Side-chain swaps in a minibinder against a Nocardia DUF4254 protein

The target is a DUF4254 domain-containing protein from Nocardia.

Target sequence: MLARVTLRRTVIPDWHELLAAFCGHIGEQPGTHPVTRCAFALAQLHLVSQGHPQHAGEIDGVRAELIADIDEWVRRNVPRAAQRRGSFGTAVDRMAAAQVHASTVLRTAASASDERVHTAWHRLATLADAWNDRIHGLA

Starting binder sequence: MSEEEERKRKFERLKELLEEVKDEFKEFGKKRKDKKNKEKVREIIEEADEIYEEIEEKFKEGDPEALYELQFLVDILFILLFQLF

A model of the two together, with the target as the first chain:
């Protein structure tokens, strides 16, 4: 089930594929979905931002470009009637930030039972559910 | 520290995290009276153990993807924990 969680074939990648990109597992290979490539890059930018707060403004600019790239892809490839009001790129960016935060909290916590760990991963799980709900009508 | 020592340290740390999240699943399963949820937890843990064995074999062979696969396994288990409960 876990490793056999089949990435469903959708116009837009589901949360499983996005998570694999956030973790660094995929996202640079030829043939990777454009949204997934952006997700990989967004997570890397959030990681860099954690270590270099003096570069936050510059990094924010690059993230904004990636968000726009996702929204442009959606505009071109998803029927207008099926598009939601909110930015798909912002949703992916929010998930990337949440994954980077959750990973950092887990890495620095004394145990996985720490309340801060549970809070961070619960938020990511909520965003993942919302993402799949958003894309469900686009398959 | 050599590259191999660093690689082994990262793998052992992720293995520890995997065991911790599996323990969280078991604790949630103990609190559930729903047979369907208890069976689901058991299936997830069994599958995670099978996947870990494959990852460990890749790691011993020097496969650079083993660390990413283990990180992904840990992350997906945490997400599933809160999606189920």

All structures and binding outcomes described here are computer predictions, and none has been measured.

Trial 1 makes the swap F82Y in the binder's third helix, and the modelled interaction gets weaker than in the starting design, which remains the baseline. Tyr82 lies against target His118, Trp121 and His122, as the phenylalanine does, and adds a hydrogen bond to His118. However, binder Glu24 loses its own bond to that histidine, so the hydroxyl may simply displace a more useful partner.

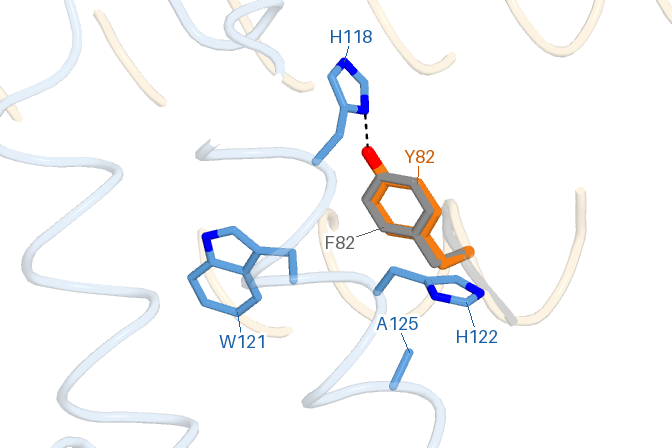
F82Y beside target His118, Trp121 and His122, with the old side chain in gray, the new one in orange and target residues in blue. Dashes in these pictures mark polar contacts in a single prediction; the description keeps to bonds found in a majority of the models.

In trial 2, D75S weakens the modelled interaction. Asp75, in the binder's third helix, touches target Leu19, Cys23 and Trp121 and hydrogen-bonds to Gln99. The shorter, uncharged serine keeps Leu19 and Trp121 but reaches neither Cys23 nor Gln99, which suggests that it is too small for the site.

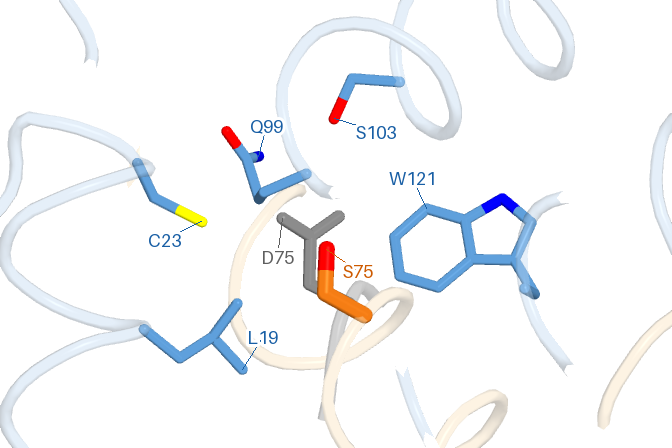
D75S among target Leu19, Cys23, Gln99 and Trp121.

Trial 3, E47Q, leaves the modelled interaction about the same and is not kept. From the binder's second helix, Glu47 rests against target Met1 and Leu2 and hydrogen-bonds to their backbone. Glutamine stays against Leu2 and bonds to the backbone of Leu2 and Ala3. A neutral side chain of similar length apparently serves as well as the charged one.

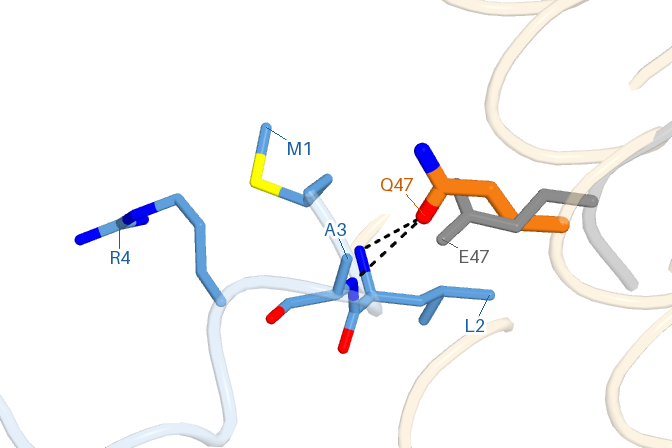
E47Q beside target Met1, Leu2 and Ala3.

With E20M/E47D in trial 4, the modelled interaction gets much weaker. The variant cannot be placed reliably on the target, so its contacts are unknown. In the baseline, Glu20 of the binder's first helix bonds to the backbone of target Ala112, while binder Glu47 holds the target's N-terminus. Methionine lacks a comparable polar group and aspartate has less reach, so either swap could contribute.

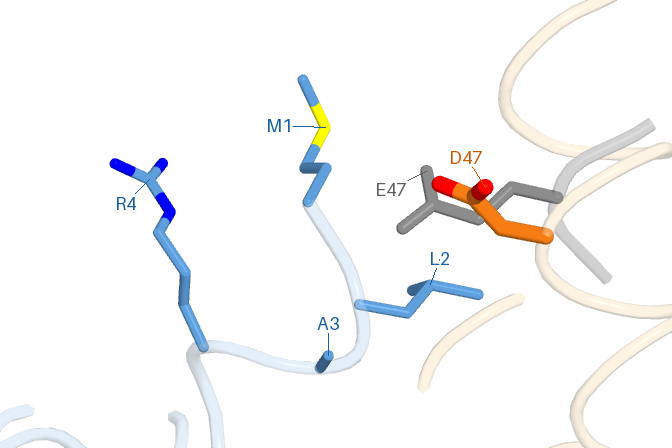
E47D near target Met1, Leu2 and Ala3.

Trial 5 introduces E65T, with essentially no change in the modelled interaction. Glu65, in the binder's third helix, only grazes target His25, and threonine makes no consistent contact with the target. There seems to be little to lose at this peripheral position, and the baseline keeps its glutamate.

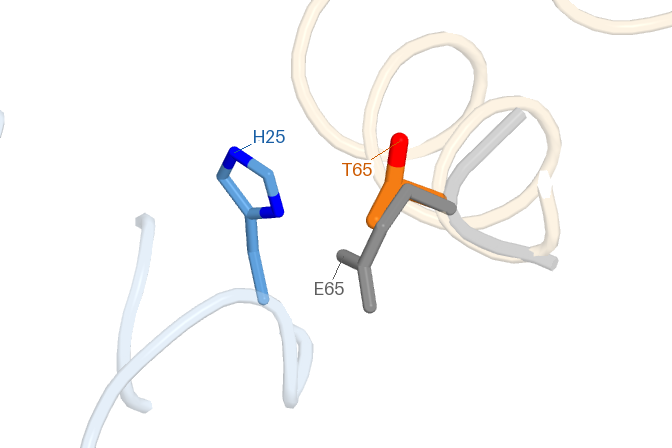
E65T with target His25.

The pair I79M/F82W in trial 6 makes the modelled interaction much weaker. Ile79, in the binder's third helix, sits in a hydrophobic pocket formed by target Trp15, Leu19, Trp121, Leu124 and Ala125; methionine there loses Leu19. Binder Trp82 keeps the phenylalanine's neighbours, but binder Glu24 again loses its bond to target His118. A flexible chain in the pocket and a bulkier ring beside it may both fit poorly, though their effects cannot be separated.

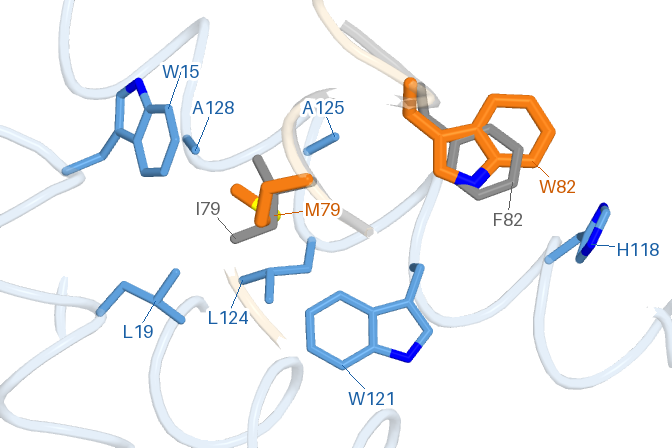
I79M/F82W among target Trp15, Leu19, His118, Trp121 and Leu124.

In trial 7, F72T/I79V strengthens the modelled interaction and becomes the baseline. Both swaps shrink side chains on the binder's third helix. Thr72 keeps the phenylalanine's contact with target Ala20 but gives up Leu19, while binder Val79 touches all the same pocket residues as isoleucine. Less bulk may let the helix settle more comfortably, but no new contact explains the gain, and neither swap can be credited alone.

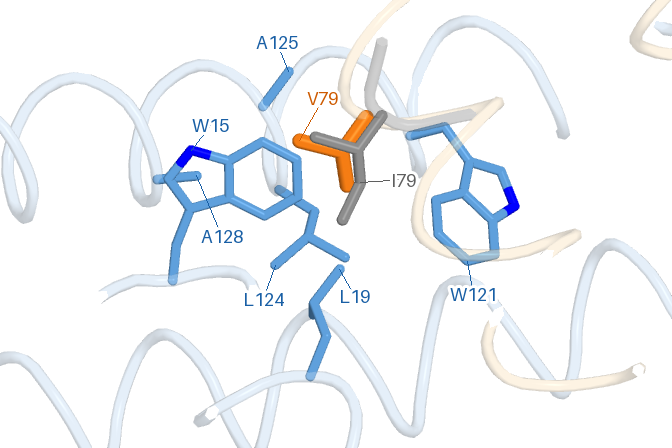
I79V among target Trp15, Leu19, Trp121, Leu124 and Ala125.

Trial 8 combines R42K/D75S/F78L/F82Y, and the modelled interaction gets weaker. Phe78, in the binder's third helix, spans target Leu106, Ala112, Val117 and Trp121, whereas leucine reaches only Leu106 and Trp121. Binder Ser75 loses target Cys23 and Gln99 while picking up Leu19, and binder Gln71 also leaves Cys23. Binder Tyr82 bonds to target His118 as binder Glu24 parts from His118 and Ser113. Position 42, in the second helix, has no steady contact either way. New contacts from binder Arg13 to the target's Ala109 backbone and from binder Glu20 to target Ser111 apparently fail to compensate.

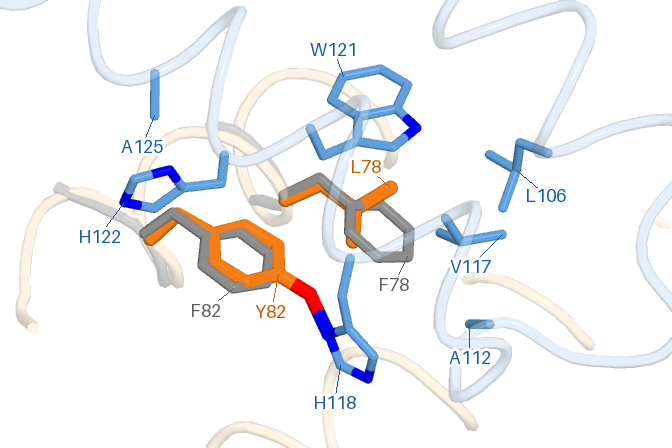
F78L/F82Y with target Leu106, Ala112, Val117, His118 and Trp121.

A much weaker modelled interaction follows E20W/E50R in trial 9. Binder Trp20 still touches target Ala112 but no longer bonds to its backbone, and position 50, in the second helix, engages the target with neither side chain. Elsewhere, binder Glu24 loses target Ser113 and His118, and binder Glu47 loses its bond to target Met1. The large indole or the charge reversal may disturb the neighbouring polar contacts.

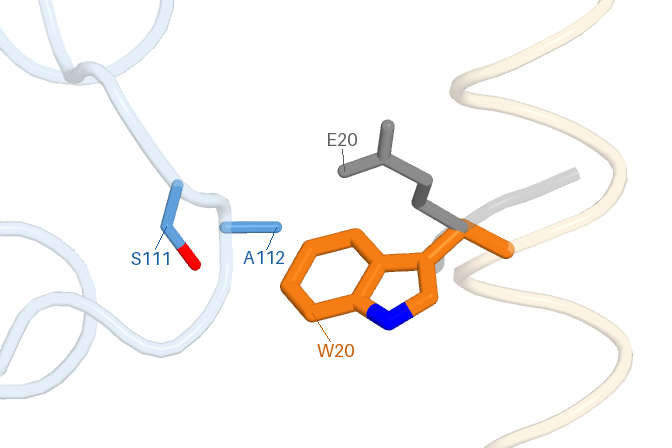
E20W beside target Ser111 and Ala112.

Trial 10, F78Q/V79A, greatly weakens the modelled interaction, and no dependable bound arrangement emerges. In the baseline these adjacent binder residues cover a hydrophobic surface on either side of target Trp121. Glutamine would bring a polar amide to the Leu106 side, and alanine would probably underfill the Trp15 side. Either could account for the loss.

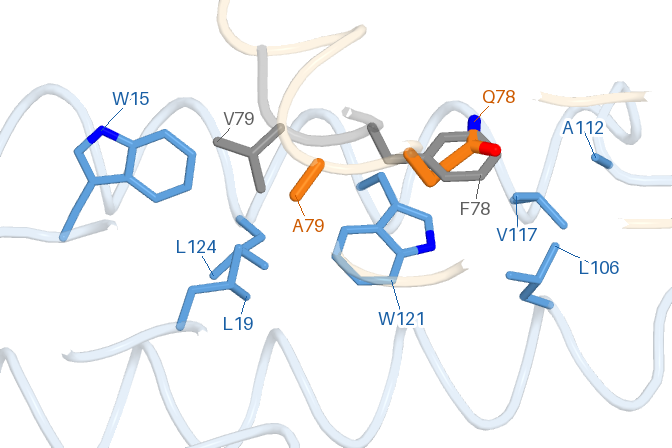
F78Q/V79A with target Trp15, Leu19, Leu106, Val117 and Trp121.

With L17H in trial 11, the modelled interaction gets stronger, and the swap joins the baseline. His17, in the binder's first helix, lies against target Leu106 just as leucine does. Binder Ile76 gains a contact with target Leu2, while binder Glu20 loses its bond to the backbone of target Ala112. The gain belongs to this single swap, but the contacts do not clearly explain it; a small shift in how the binder sits is one possibility.

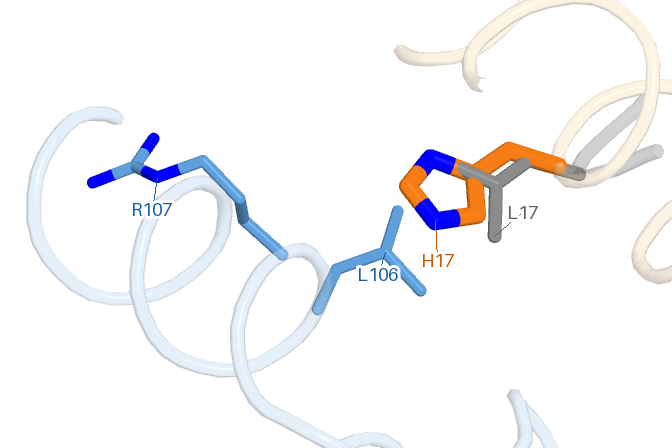
L17H beside target Leu106 and Arg107.

Trial 12 applies D75S to the new baseline, and the modelled interaction weakens. This time serine keeps the hydrogen bond to target Gln99, along with the Trp121 contact, but again misses Cys23. Binder Glu47 also slips off target Ala3, and binder Phe78 off target Ala112. A bond to Gln99 thus seems insufficient by itself, and aspartate's reach toward Cys23, or its charge, may matter more.

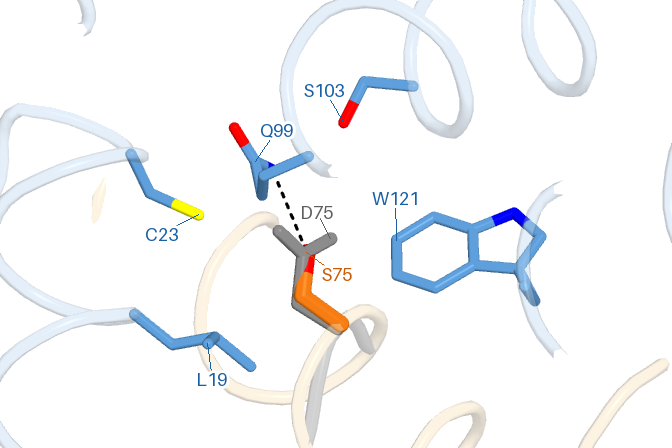
D75S with target Cys23, Gln99, Ser103 and Trp121.

After E20Q in trial 13, the modelled interaction is about as strong as before, and the swap is not carried forward. Both side chains rest on target Ala112, and glutamine, whose amide can donate a hydrogen bond, restores the link to its backbone. Together with trial 11, this suggests that the bond is worth little alone.

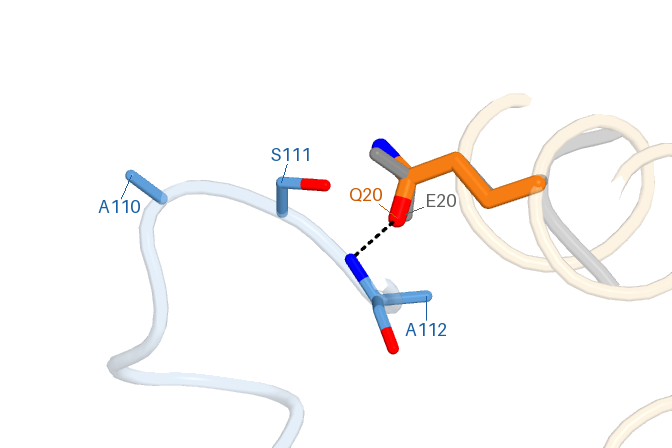
E20Q beside target Ala110, Ser111 and Ala112.

Trial 14 makes E20D/E24K/A48K/F78M, and the modelled interaction becomes far weaker. Binder Met78 retains target Trp121 but loses Leu106 and Ala112, and the shortened binder Asp20 only brushes Ala112. Binder Lys24 and Lys48, in the first and second helices, make marginal contacts, as their predecessors do. Binder Glu47 also loses its packing against target Leu2 and Ala3 and its bond to Ala3. Thinner packing in both regions is a plausible cause.

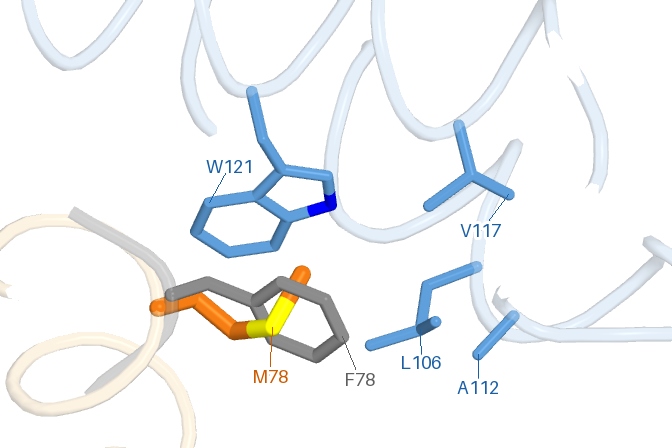
F78M among target Leu106, Ala112, Val117 and Trp121.

In trial 15, R13E/E65Q/T72A/F78H gives a much weaker modelled interaction, with the binder's placement too uncertain to read contacts from. In the baseline, binder Arg13 and Glu65 only skim target Arg107 and His25, respectively, and binder Thr72 touches target Ala20. Binder Phe78 has the broadest contacts of the four, so its replacement by a smaller, polar ring is a reasonable but unproven suspect.

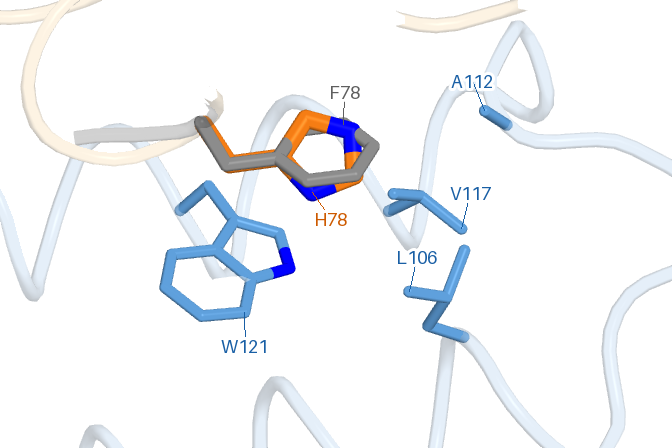
F78H with target Leu106, Ala112, Val117 and Trp121.

The swaps E47V/E69Q/T72H/F78L in trial 16 weaken the modelled interaction sharply and yield no trustworthy complex. A valine side chain cannot reproduce the bonds from binder Glu47 to the backbone of target Leu2 and Ala3, and leucine covers less surface than binder Phe78. The other swaps alter third-helix contacts, those of Glu69 with target His25 and Thr72 with target Ala20. Several losses may be adding up.

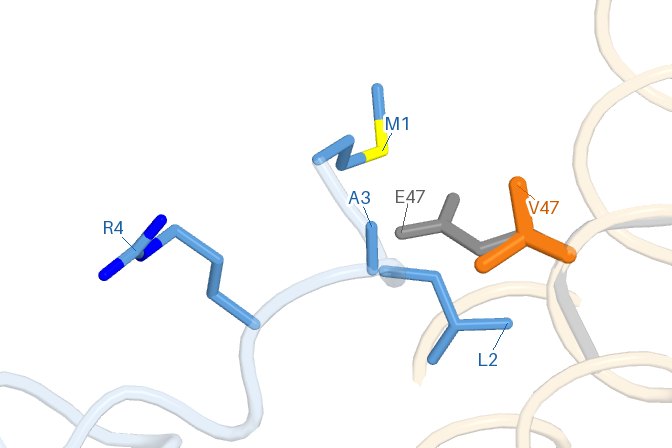
E47V, laid onto the earlier design's pose, beside target Met1, Leu2 and Ala3.

Trial 17 pairs E69M/F78N, and the modelled interaction gets much weaker. Again the binder has no reliable position on the target. Small, polar asparagine is unlikely to replace the phenyl ring against target Leu106, Ala112 and Trp121, although removing binder Glu69's charge beside target His25 may also contribute.

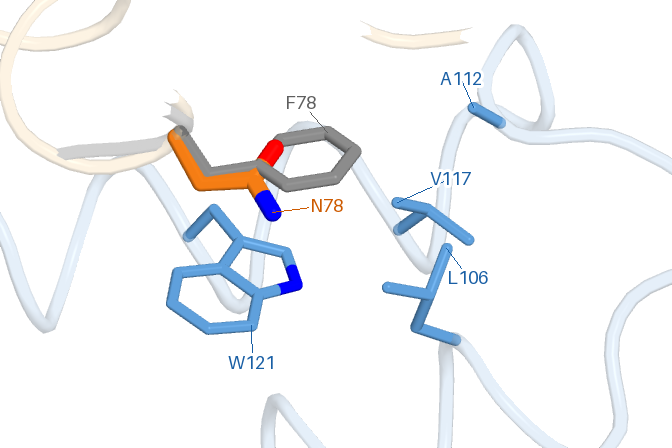
F78N, laid onto the earlier design's pose, among target Leu106, Ala112, Val117 and Trp121.

Under Q71N in trial 18, the modelled interaction holds roughly steady, and the baseline is retained. Gln71, in the binder's third helix, lies against target Cys23, which the shorter asparagine scarcely reaches. Binder Glu47 also lets go of target Ala3. Neither contact appears to carry much weight.

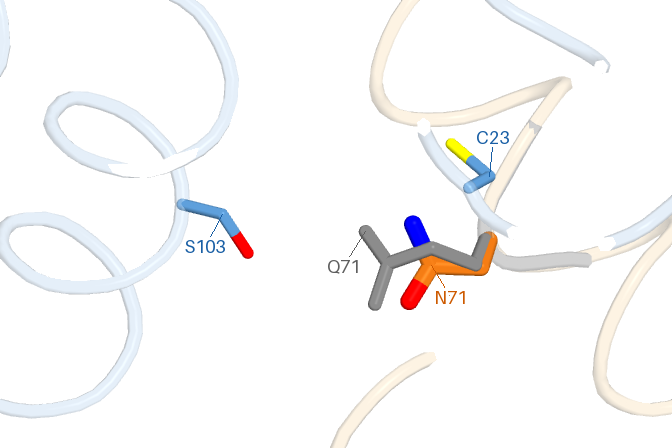
Q71N near target Cys23 and Ser103.

Trial 19 combines E20Q/E24L/I51D/F82Y; the modelled interaction gets stronger, and all four swaps are kept. Binder Gln20 bonds to the backbone of target Ala112, and binder Leu24 settles against Ala112 and His118, which the baseline's glutamate only grazes. In the second helix, Asp51 trades isoleucine's packing against target Leu2 for a bond to its backbone and a contact with Met1, while binder Glu47 stops resting on target Ala3. Binder Tyr82 keeps the ring's contacts and bonds to target His118. Unlike in trials 1 and 8, it has no Glu24 bond to displace, which may explain why tyrosine is acceptable here, though no single swap can be credited.

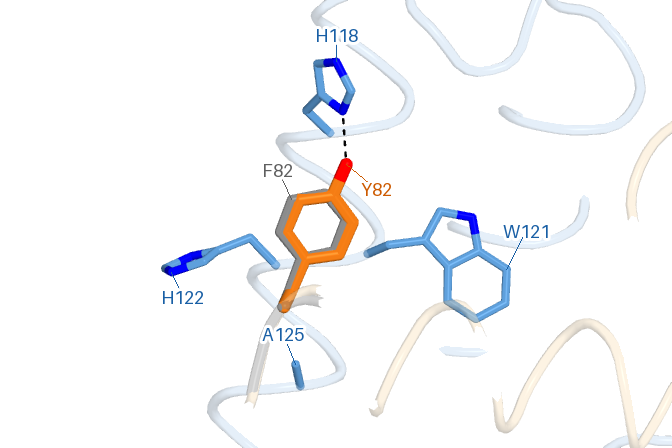
F82Y with target His118, Trp121, His122 and Ala125.

The best design overall is that of trial 19, carrying L17H/E20Q/E24L/I51D/F72T/I79V/F82Y. Its modelled interaction is much stronger than the starting design's, and its interface is predicted with confidence.

Final binder sequence: MSEEEERKRKFERLKEHLEQVKDLFKEFGKKRKDKKNKEKVREIIEEADEDYEEIEEKFKEGDPEALYELQTLVDILFVLLYQLF

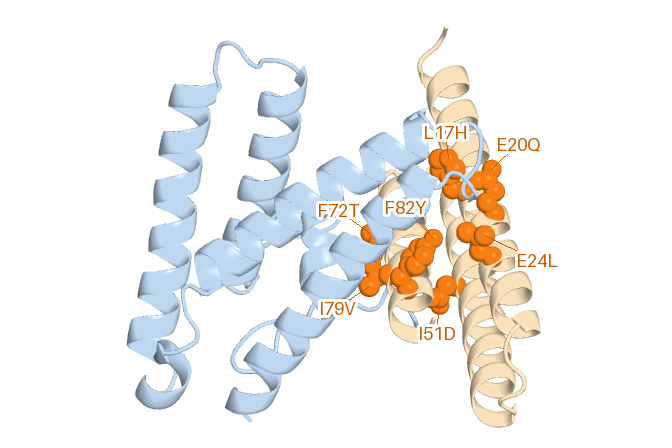
The whole final complex, with the target pale blue, the binder pale orange and side chains that differ from the start as orange spheres.

Against this target, the predictions favor a binder whose third helix lays hydrophobic side chains over target Trp15, Leu19, Leu106 and Trp121. They favor phenylalanine at binder position 78, where every replacement accompanies weaker predicted binding, although always alongside other swaps. Position 79 suits a compact branched residue, with valine favored together with threonine at 72. Position 75 prefers aspartate to serine, and position 82 suits phenylalanine or, with the accompanying swaps that include Leu24, tyrosine. Binder Ile76, Leu80 and Gln83 also meet target Trp15, with Gln83 bonding to target Asp129, and binder Leu73 and Leu77 cover target Leu2, but these positions are untested.

Around that core, the predictions favor histidine over leucine at binder position 17 and accept glutamate or glutamine at 20 and 47, where both can reach the target's backbone. Binder Gln20, Leu24, Asp51 and Tyr82 are favored as a set, while positions 65 and 71 tolerate the modest swaps tried. The predictions argue against serine at 75 and against tyrosine or tryptophan at 82 while binder Glu24 holds target His118. On the less direct evidence of combined swaps, they also disfavor smaller or polar residues at 78, methionine or alanine at 79, and shortened or hydrophobic side chains at 20 and 47.